# Mutating an antibody Fv against a Burkholderia cupin domain-containing protein

The target was a cupin domain-containing protein from Burkholderia: MTENSIPTTKPSDIFDLKTGIFNLLPKSGVVKVVNELPHEKNPIHFHENEETLLILEGSLKLYWQDQESELFVEAHPGEKIFLPKGIPHYSEAGDSGCFYLITDRFVE

The starting Fv, numbered sequentially along each chain: VH: EVQLVESGGGLVKPGGSLRLSCAASGYSFSEYFLHWVRQAPGKGLEWIGYIVALSDTTHYNEKFKTRFTISVDKAKNSAYLQMNSLRAEDTAVYYCTRGNESTQQLAYWGQGTLVTVSS VL: DIQMTQSPSSLSASVGDRVTITCRASEDISQFVAWYQQKPGKVPKLLIYDADNLETGVPSRFSGTGSGTDYTLTISSLQPEDVATYFCQQSWSLSATFGQGTKLEIK

This is the structural model for those sequences.
Amino acid sequence: MTENSIPTTKPSDIFDLKTGIFNLLPKSGVVKVVNELPHEKNPIHFHENEETLLILEGSLKLYWQDQESELFVEAHPGEKIFLPKGIPHYSEAGDSGCFYLITDRFVE
Amino acid sequence: EVQLVESGGGLVKPGGSLRLSCAASGYSFSEYFLHWVRQAPGKGLEWIGYIVALSDTTHYNEKFKTRFTISVDKAKNSAYLQMNSLRAEDTAVYYCTRGNESTQQLAYWGQGTLVTVSS
Amino acid sequence: DIQMTQSPSSLSASVGDRVTITCRASEDISQFVAWYQQKPGKVPKLLIYDADNLETGVPSRFSGTGSGTDYTLTISSLQPEDVATYFCQQSWSLSATFGQGTKLEIK
Repeated sequence: MTENSIPTTKPSDIFDLKTGIFNLLPKSGVVKVVNELPHEKNPIHFHENEETLLILEGSLKLYWQDQESELFVEAHPGEKIFLPKGIPHYSEAGDSGCFYLITDRFVE
Repeated sequence: EVQLVESGGGLVKPGGSLRLSCAASGYSFSEYFLHWVRQAPGKGLEWIGYIVALSDTTHYNEKFKTRFTISVDKAKNSAYLQMNSLRAEDTAVYYCTRGNESTQQLAYWGQGTLVTVSS
Repeated sequence: DIQMTQSPSSLSASVGDRVTITCRASEDISQFVAWYQQKPGKVPKLLIYDADNLETGVPSRFSGTGSGTDYTLTISSLQPEDVATYFCQQSWSLSATFGQGTKLEIK
């Protein structure tokens, strides 16, 4: 089974904060609540651990480099973004900003 | 203390190849971007590319993409720049430098290694 | 890739002068710009990151400002040891593009 090595999105049918927090809560780690203004940007970075984002309001466009091309995903309310560890990426919130949850699992 | 030490520079004829090494110490090698930057004599800084050791993910300035390759040996805390089909305009001091996890600000620089390409 | 255009390419000023160096990005980089100092014969040194944050140990006469595509490095009172070439660099996207540099000399 090939490990997922690129960012992906999937629908979740989770649209509210309470359900989102319980769904994303890791055994060890944190869930962060993030609010970004319209077109707010996050510069290129990567994470030591995989992360999951759940979009509750607005949208988020997330970019990364795949071999020859810059690729992106765009996520909307009720969708998750799965971020593999060690993959550099940057992002921009949509025209209405973005309100989302992000889980960050502590590695032992 | 964070240290970056380049080696492997020298004189090479046009069309030749050379591999530069960057030995890193004083930090967790897999947690940061590692960049290669060059500076021709009397000229500005030119970004070559980066590697993320954790994922072996690389990205290159398009100018160098076909001739230069960045790699790592995590066991040795070392990065490499393989340069092929060298030309006179590749004569420069080559630096390895460390970024950070959230931005590509380059706070730590090696002393550089000189590559001279001359017929 | 994002292009960074510095101005001026060189300048000469007197000790005590206020010096400004500008950098323009080809697109909005949201304050993700760094400034570097390279003294003659030395390696580059990070001065300012994220447009307006001084790196540890950098004298307070250095400051940065800007937004969108336009950024400025200021030296409020030029000192003899500030003779150097100064570079801007965008740190927003996948590439780490530098401006072409500004050579600063003392009259």

All structures and outcomes below were computed, so treat them as predictions that no experiment has checked.

## Design 1: VH S55→R / VL S91→N

Given VH S55→R / VL S91→N, the variant was expected to fall short of its parent, the starting Fv, in binding. VH S55, in CDR-H2, had hydrogen-bonded to the backbone of target G86. Arginine bonded to the target's K85 backbone instead, touched I87 and formed a salt bridge with E3. VH T57 took over the G86 bond, but VH F33 lost target I44. VL 91 only grazed the target either way. The added polar contacts brought no net benefit, and both mutations were dropped.

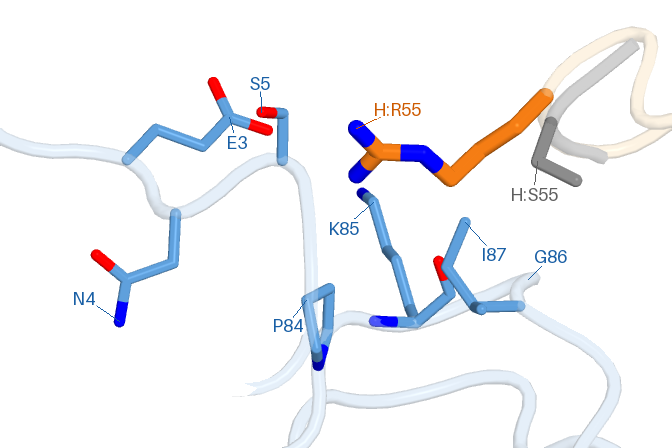
VH S55→R near target E3, K85, G86 and I87, with the old side chain gray, the new one orange and target residues blue. The close-ups each come from a single predicted structure, whose polar contacts are dashed; only those that persist from model to model count as bonds in the text.

## Design 2: VH S102→G / VL W92→L

Judged against the parent, VH S102→G / VL W92→L conferred improved predicted binding. In CDR-L3, leucine gave up tryptophan's contact with target N42 but kept K41, P43, Y90 and the backbone-to-backbone hydrogen bond with I44. Nearby, VL L94 gained target W64. VH 102, in CDR-H3, made only glancing contact before and after. Smaller residues may have let the loops settle better, though neither mutation was tested alone. Both were carried forward.

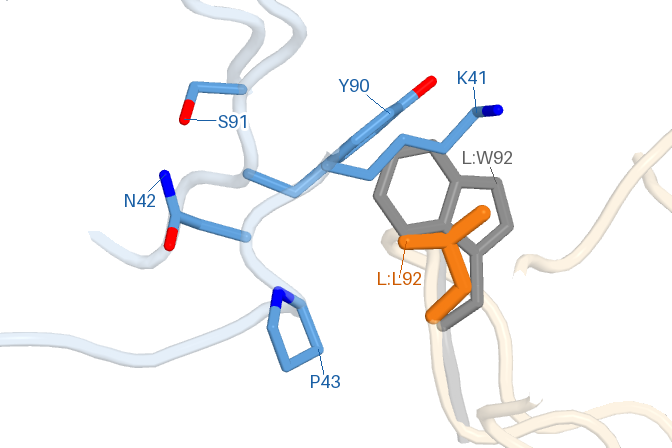
VL W92→L beside target K41, N42, P43 and Y90.

## Design 3: VH Y50→L

Modelled binding after VH Y50→L was weaker. The CDR-H2 tyrosine had rested against target I44 and P88, whereas leucine made no lasting contact. VH F33 also lost target I44, although VL L94 picked up P88. At target K41, VL D28 traded its salt bridge for a backbone hydrogen bond, and VL S30 lost its hydrogen bond. Leucine was probably too short to cover the nonpolar patch that the ring had reached, so tyrosine stayed.

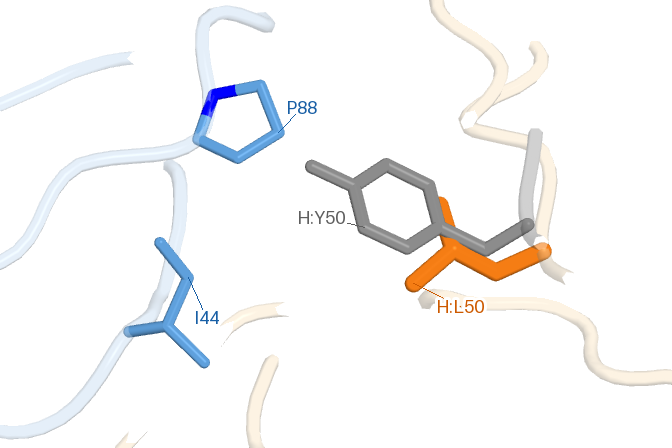
VH Y50→L with target I44 and P88.

## Design 4: VH Y32→V / VH L54→E

Applied to the parent, VH Y32→V / VH L54→E was predicted to disfavor binding. VH L54, in CDR-H2, had lain against target E48 and G86. Glutamate kept only G86, and VH E31 also lost its packing with target E48. Repulsion between acidic side chains is a plausible cause. VH 32 merely brushed target F46 in both forms, but removing its ring could have affected CDR-H1. Neither mutation was kept.

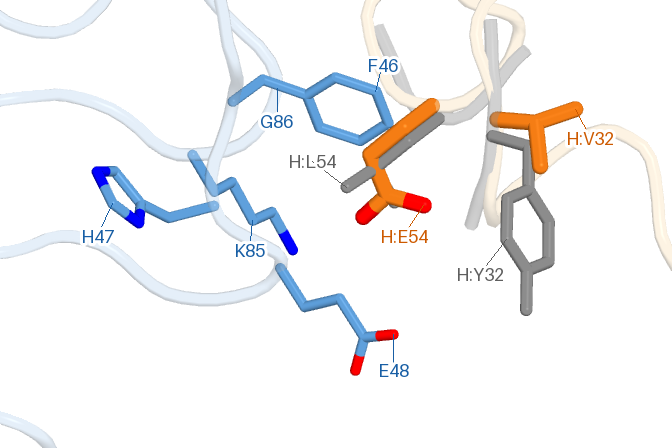
VH Y32→V / VH L54→E near target F46, E48, K85 and G86.

## Design 5: VL L94→F

VL L94→F left the Fv a stronger binder in the model. Leucine at this CDR-L3 position had touched target I44, W64, Q65, E70 and Y90. Phenylalanine held all of those and extended to Y63, P88 and H89. The broad ring seemed to fill this partly aromatic surface well enough to outweigh losses at target K41, where the VL S30 hydrogen bond disappeared and the VL D28 salt bridge gave way to a backbone hydrogen bond. This design became the parent.

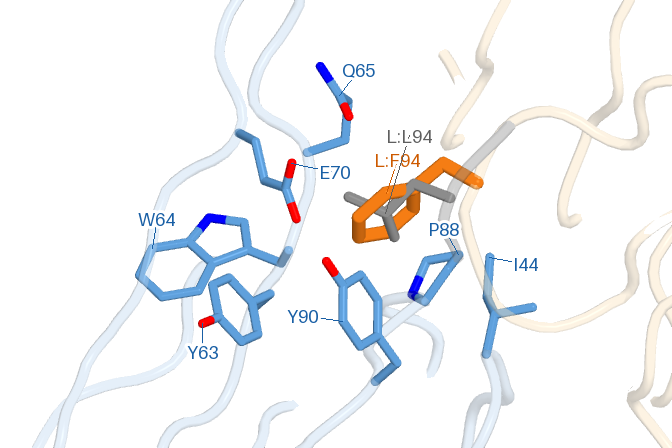
VL L94→F among target I44, Y63, W64, Q65, E70, P88 and Y90.

## Design 6: VL S30→R / VL S93→T

The call for VL S30→R / VL S93→T was that predicted binding went down. VL S30, in CDR-L1, had hardly reached target K41. Arginine lay along target H39 and K41 and hydrogen-bonded to the H39 backbone, while VL F32 lost K41. VL 93 touched target Y90 as either residue. Placing arginine beside a lysine may have cost more than it gained, but the threonine could also have contributed. The parent was retained.

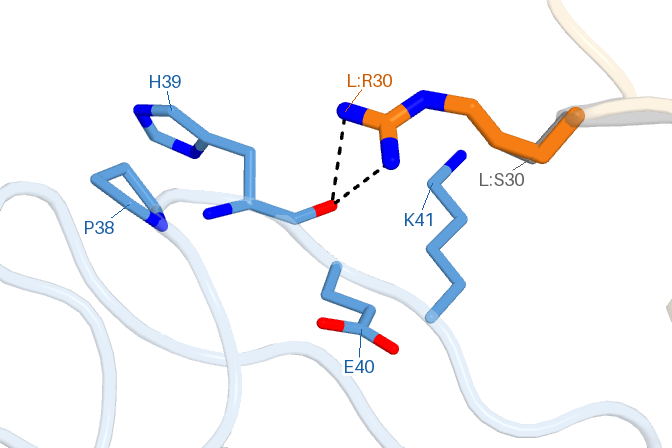
VL S30→R beside target H39, E40 and K41.

## Design 7: VH L54→Y / VH T57→Y / VL F32→L

Given VH L54→Y / VH T57→Y / VL F32→L, the variant was expected to bind far less well than the parent. Both tyrosines kept the earlier contacts and added hydrogen bonds to the target backbone, VH Y54 at E48 and VH Y57 at Q65. Packing thinned elsewhere, however: VL L32 lost target K41, VH E31 lost target E48, VH Y50 lost target I44 and VH V52 lost target G86. The bulky rings may have unseated CDR-H2, though their effect could not be separated from the VL mutation. All three were discarded.

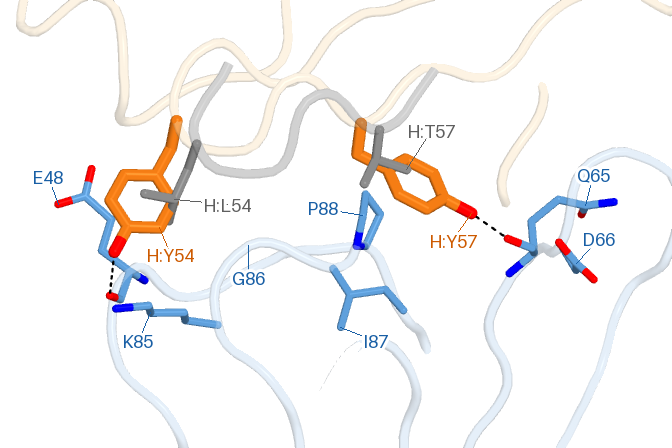
VH L54→Y / VH T57→Y with target E48, Q65, K85, G86 and P88.

## Design 8: VL L92→V

Judged against the parent, VL L92→V conferred greatly diminished predicted binding. Valine preserved the backbone hydrogen bond with target I44 and the contact with K41, but no longer reached P43. A shorter side chain branched at the beta carbon probably covered that proline poorly, although this loss alone hardly explained so large a drop. Leucine stayed.

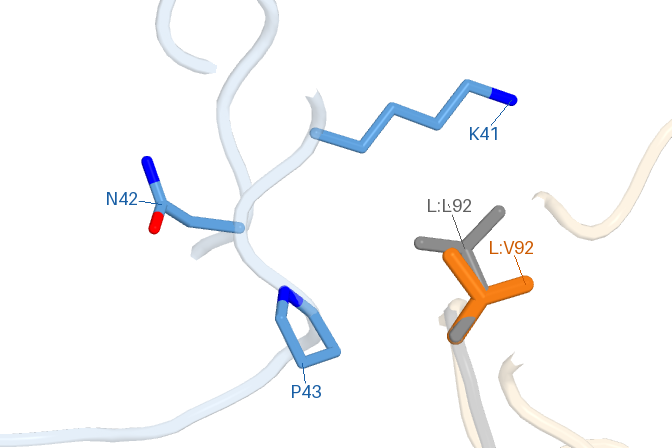
VL L92→V next to target K41, N42 and P43.

## Design 9: VH F33→Y

Computed binding after VH F33→Y was much weaker. The CDR-H1 phenylalanine had sat against target I44, H45, F46 and P88. Tyrosine lost I44, as did VH Y50, and VL F94 lost target H89. The only addition was a hydroxyl, which suggests a snug, largely nonpolar site with no room or partner for it. The mutation was rejected.

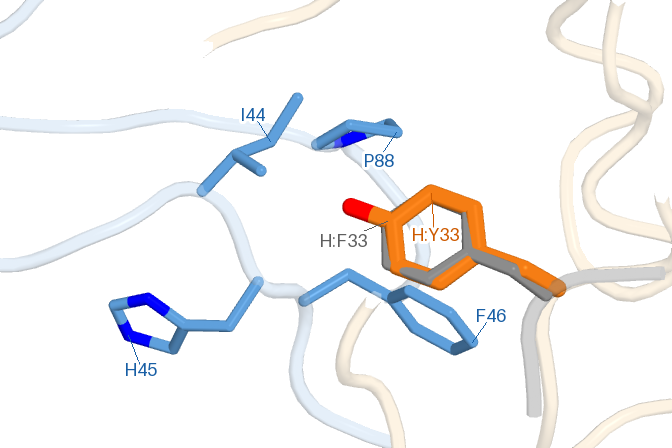
VH F33→Y against target I44, H45, F46 and P88.

## Design 10: VH S55→H / VL S93→Y

Applied to the parent, VH S55→H / VL S93→Y disfavored binding in the model. Histidine exchanged serine's hydrogen bond to the target G86 backbone for one to the K85 backbone, and VH V52 came away from target G86 and P88. VL Y93 kept target Y90 and hydrogen-bonded to K41, which VL F32 stopped touching. As in design 1, a larger VH 55 shifted the backbone bond, hinting that serine fitted better, but both tests included a second mutation. The parent stood.

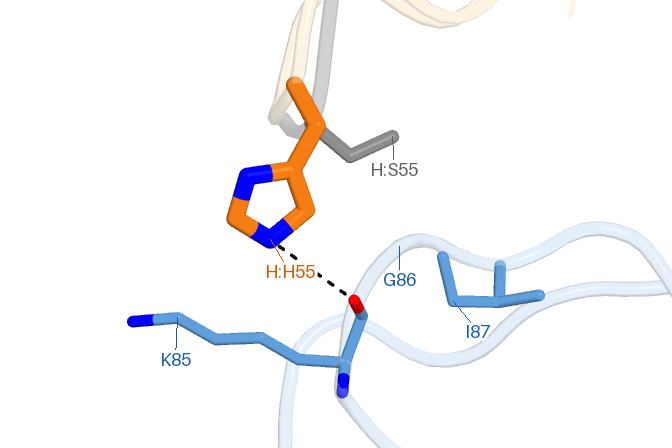
VH S55→H beside target K85, G86 and I87.

## Design 11: VL F94→V

VL F94→V left the Fv a weaker predicted binder. Valine retained only target I44, Q65 and Y90 from the ring's wide footprint, and both VH F33 and VH Y50 lost target I44. This agreed with design 5: the site appeared to need a large side chain, perhaps also to keep the VH aromatics seated. Phenylalanine was kept.

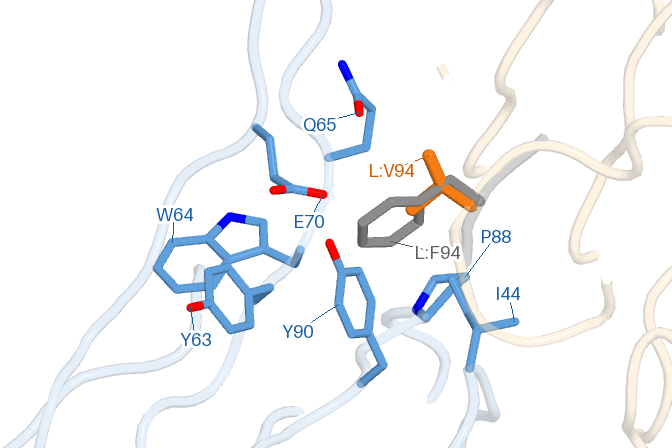
VL F94→V among target I44, Y63, W64, Q65 and Y90.

## Design 12: VH F33→R

For VH F33→R, the prediction was that binding went sharply down. Arginine still touched target I44 and F46 but lost H45 and P88, and VL F94 again lost target H89. A flexible, charged side chain was presumably a poor substitute for a flat nonpolar ring, and costly to pull out of water. It was not carried forward.

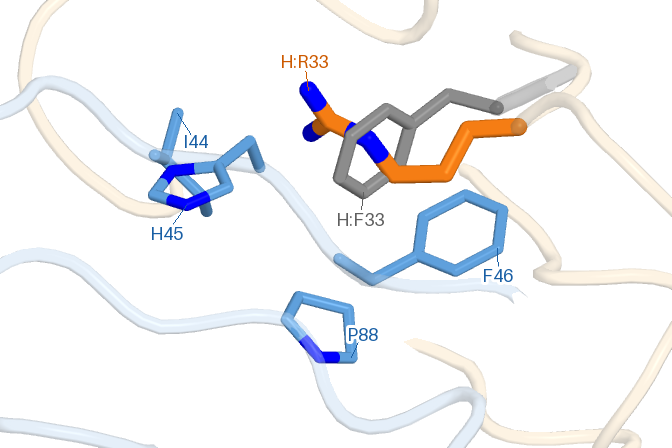
VH F33→R with target I44, H45, F46 and P88.

## Design 13: VH L54→N / VL F94→I

Given VH L54→N / VL F94→I, binding was expected to fall far short of the parent's. Asparagine hydrogen-bonded to the target E48 backbone but surrendered leucine's packing against E48 and K85. Isoleucine kept target I44, W64, Q65 and Y90 while losing Y63, E70, P88 and H89. VH F33 and VH Y50 both lost target I44, as in design 11. Reduced packing at either site could have been responsible, and both mutations were dropped.

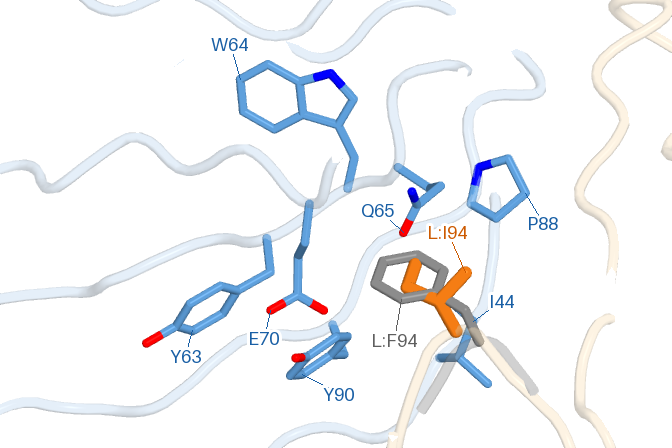
VL F94→I among target I44, W64, Q65, E70 and Y90.

## Design 14: VH E31→S / VH T57→I / VH Q104→N

Judged against the parent, VH E31→S / VH T57→I / VH Q104→N improved computed binding. VH E31, in CDR-H1, had held a negative charge close to target E48, and serine replaced that pairing with a hydrogen bond. VH I57 kept target P88 and added I87, while VH N104 touched target I44 as glutamine had. VH V52 lost target G86. Relief of repulsion and extra nonpolar contact are both plausible reasons, but no mutation was isolated. All three entered the parent.

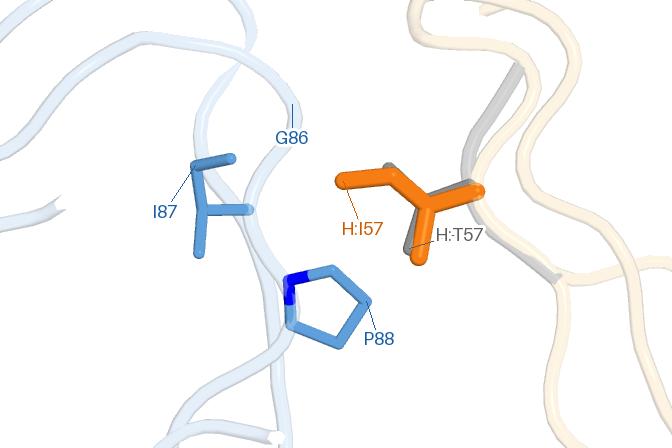
VH T57→I beside target G86, I87 and P88.

## Design 15: VH Q105→R / VL S91→A

Predicted binding after VH Q105→R / VL S91→A was about the same. VH 105, in CDR-H3, had no persistent target contact as either residue, and VL 91 only skimmed target P43 and I44. Both positions seemed too peripheral for these substitutions to matter, and the parent was left unchanged.

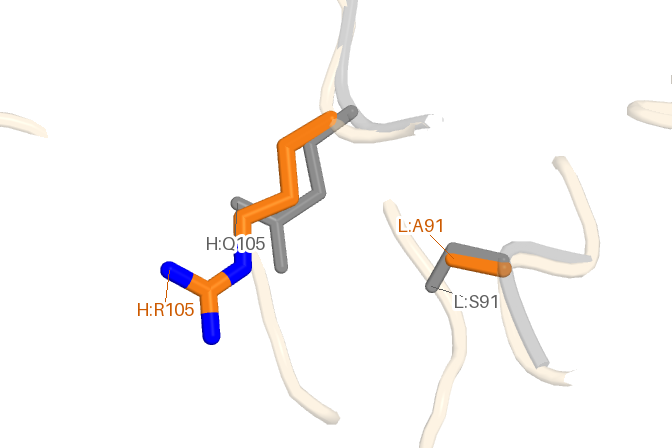
VH Q105→R / VL S91→A, with no target residue near enough to be drawn.

## Design 16: VH F33→N / VL F32→L

Applied to the parent, VH F33→N / VL F32→L was predicted to disfavor binding heavily. VH F33 had covered target I44, H45, F46 and P88, and VL F32 had covered target K41 and P43. The variant could not be placed reliably on the target, so there were no new contacts to interpret. The result was consistent with the other VH F33 replacements, although a second ring was removed here. Neither mutation was kept.

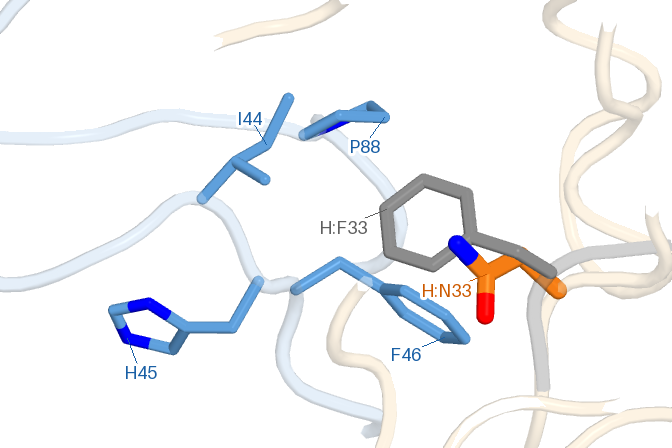
VH F33→N with target I44, H45, F46 and P88.

## The final design and what the target wants

The best was design 14, which carried VH E31→S / VH T57→I / VH S102→G / VH Q104→N / VL W92→L / VL L94→F. It was predicted to bind far better than the starting Fv, with a confidently modelled interface.

Its sequence: VH: EVQLVESGGGLVKPGGSLRLSCAASGYSFSSYFLHWVRQAPGKGLEWIGYIVALSDITHYNEKFKTRFTISVDKAKNSAYLQMNSLRAEDTAVYYCTRGNEGTNQLAYWGQGTLVTVSS VL: DIQMTQSPSSLSASVGDRVTITCRASEDISQFVAWYQQKPGKVPKLLIYDADNLETGVPSRFSGTGSGTDYTLTISSLQPEDVATYFCQQSLSFSATFGQGTKLEIK

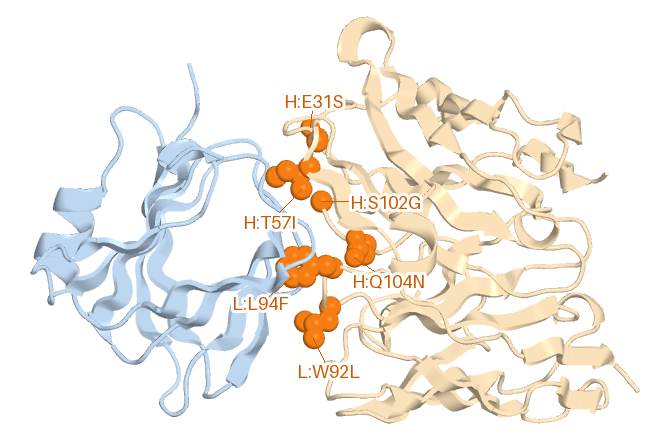
The final complex, with the target pale blue, the binder pale orange and side chains that differ from the start as orange spheres.

The predictions favor closely fitted nonpolar cover over the target's P43 to F46 stretch and around P88 and Y90. Single mutations gave the clearest support for phenylalanine at VH 33, tyrosine at VH 50, phenylalanine at VL 94 and leucine at VL 92, which reached target P43 while its backbone bonded to I44.

More tentatively, since these were tested in combinations, they favor a small neutral hydrogen-bonding residue at VH 31 facing target E48, leucine at VH 54, serine at VH 55 for the target G86 backbone, isoleucine at VH 57 and phenylalanine at VL 32.

They argue against acidic residues near target E48, polar or charged groups at VH 33, smaller side chains at VH 50, VL 92 or VL 94, and bulky additions that gain a hydrogen bond at the expense of existing packing.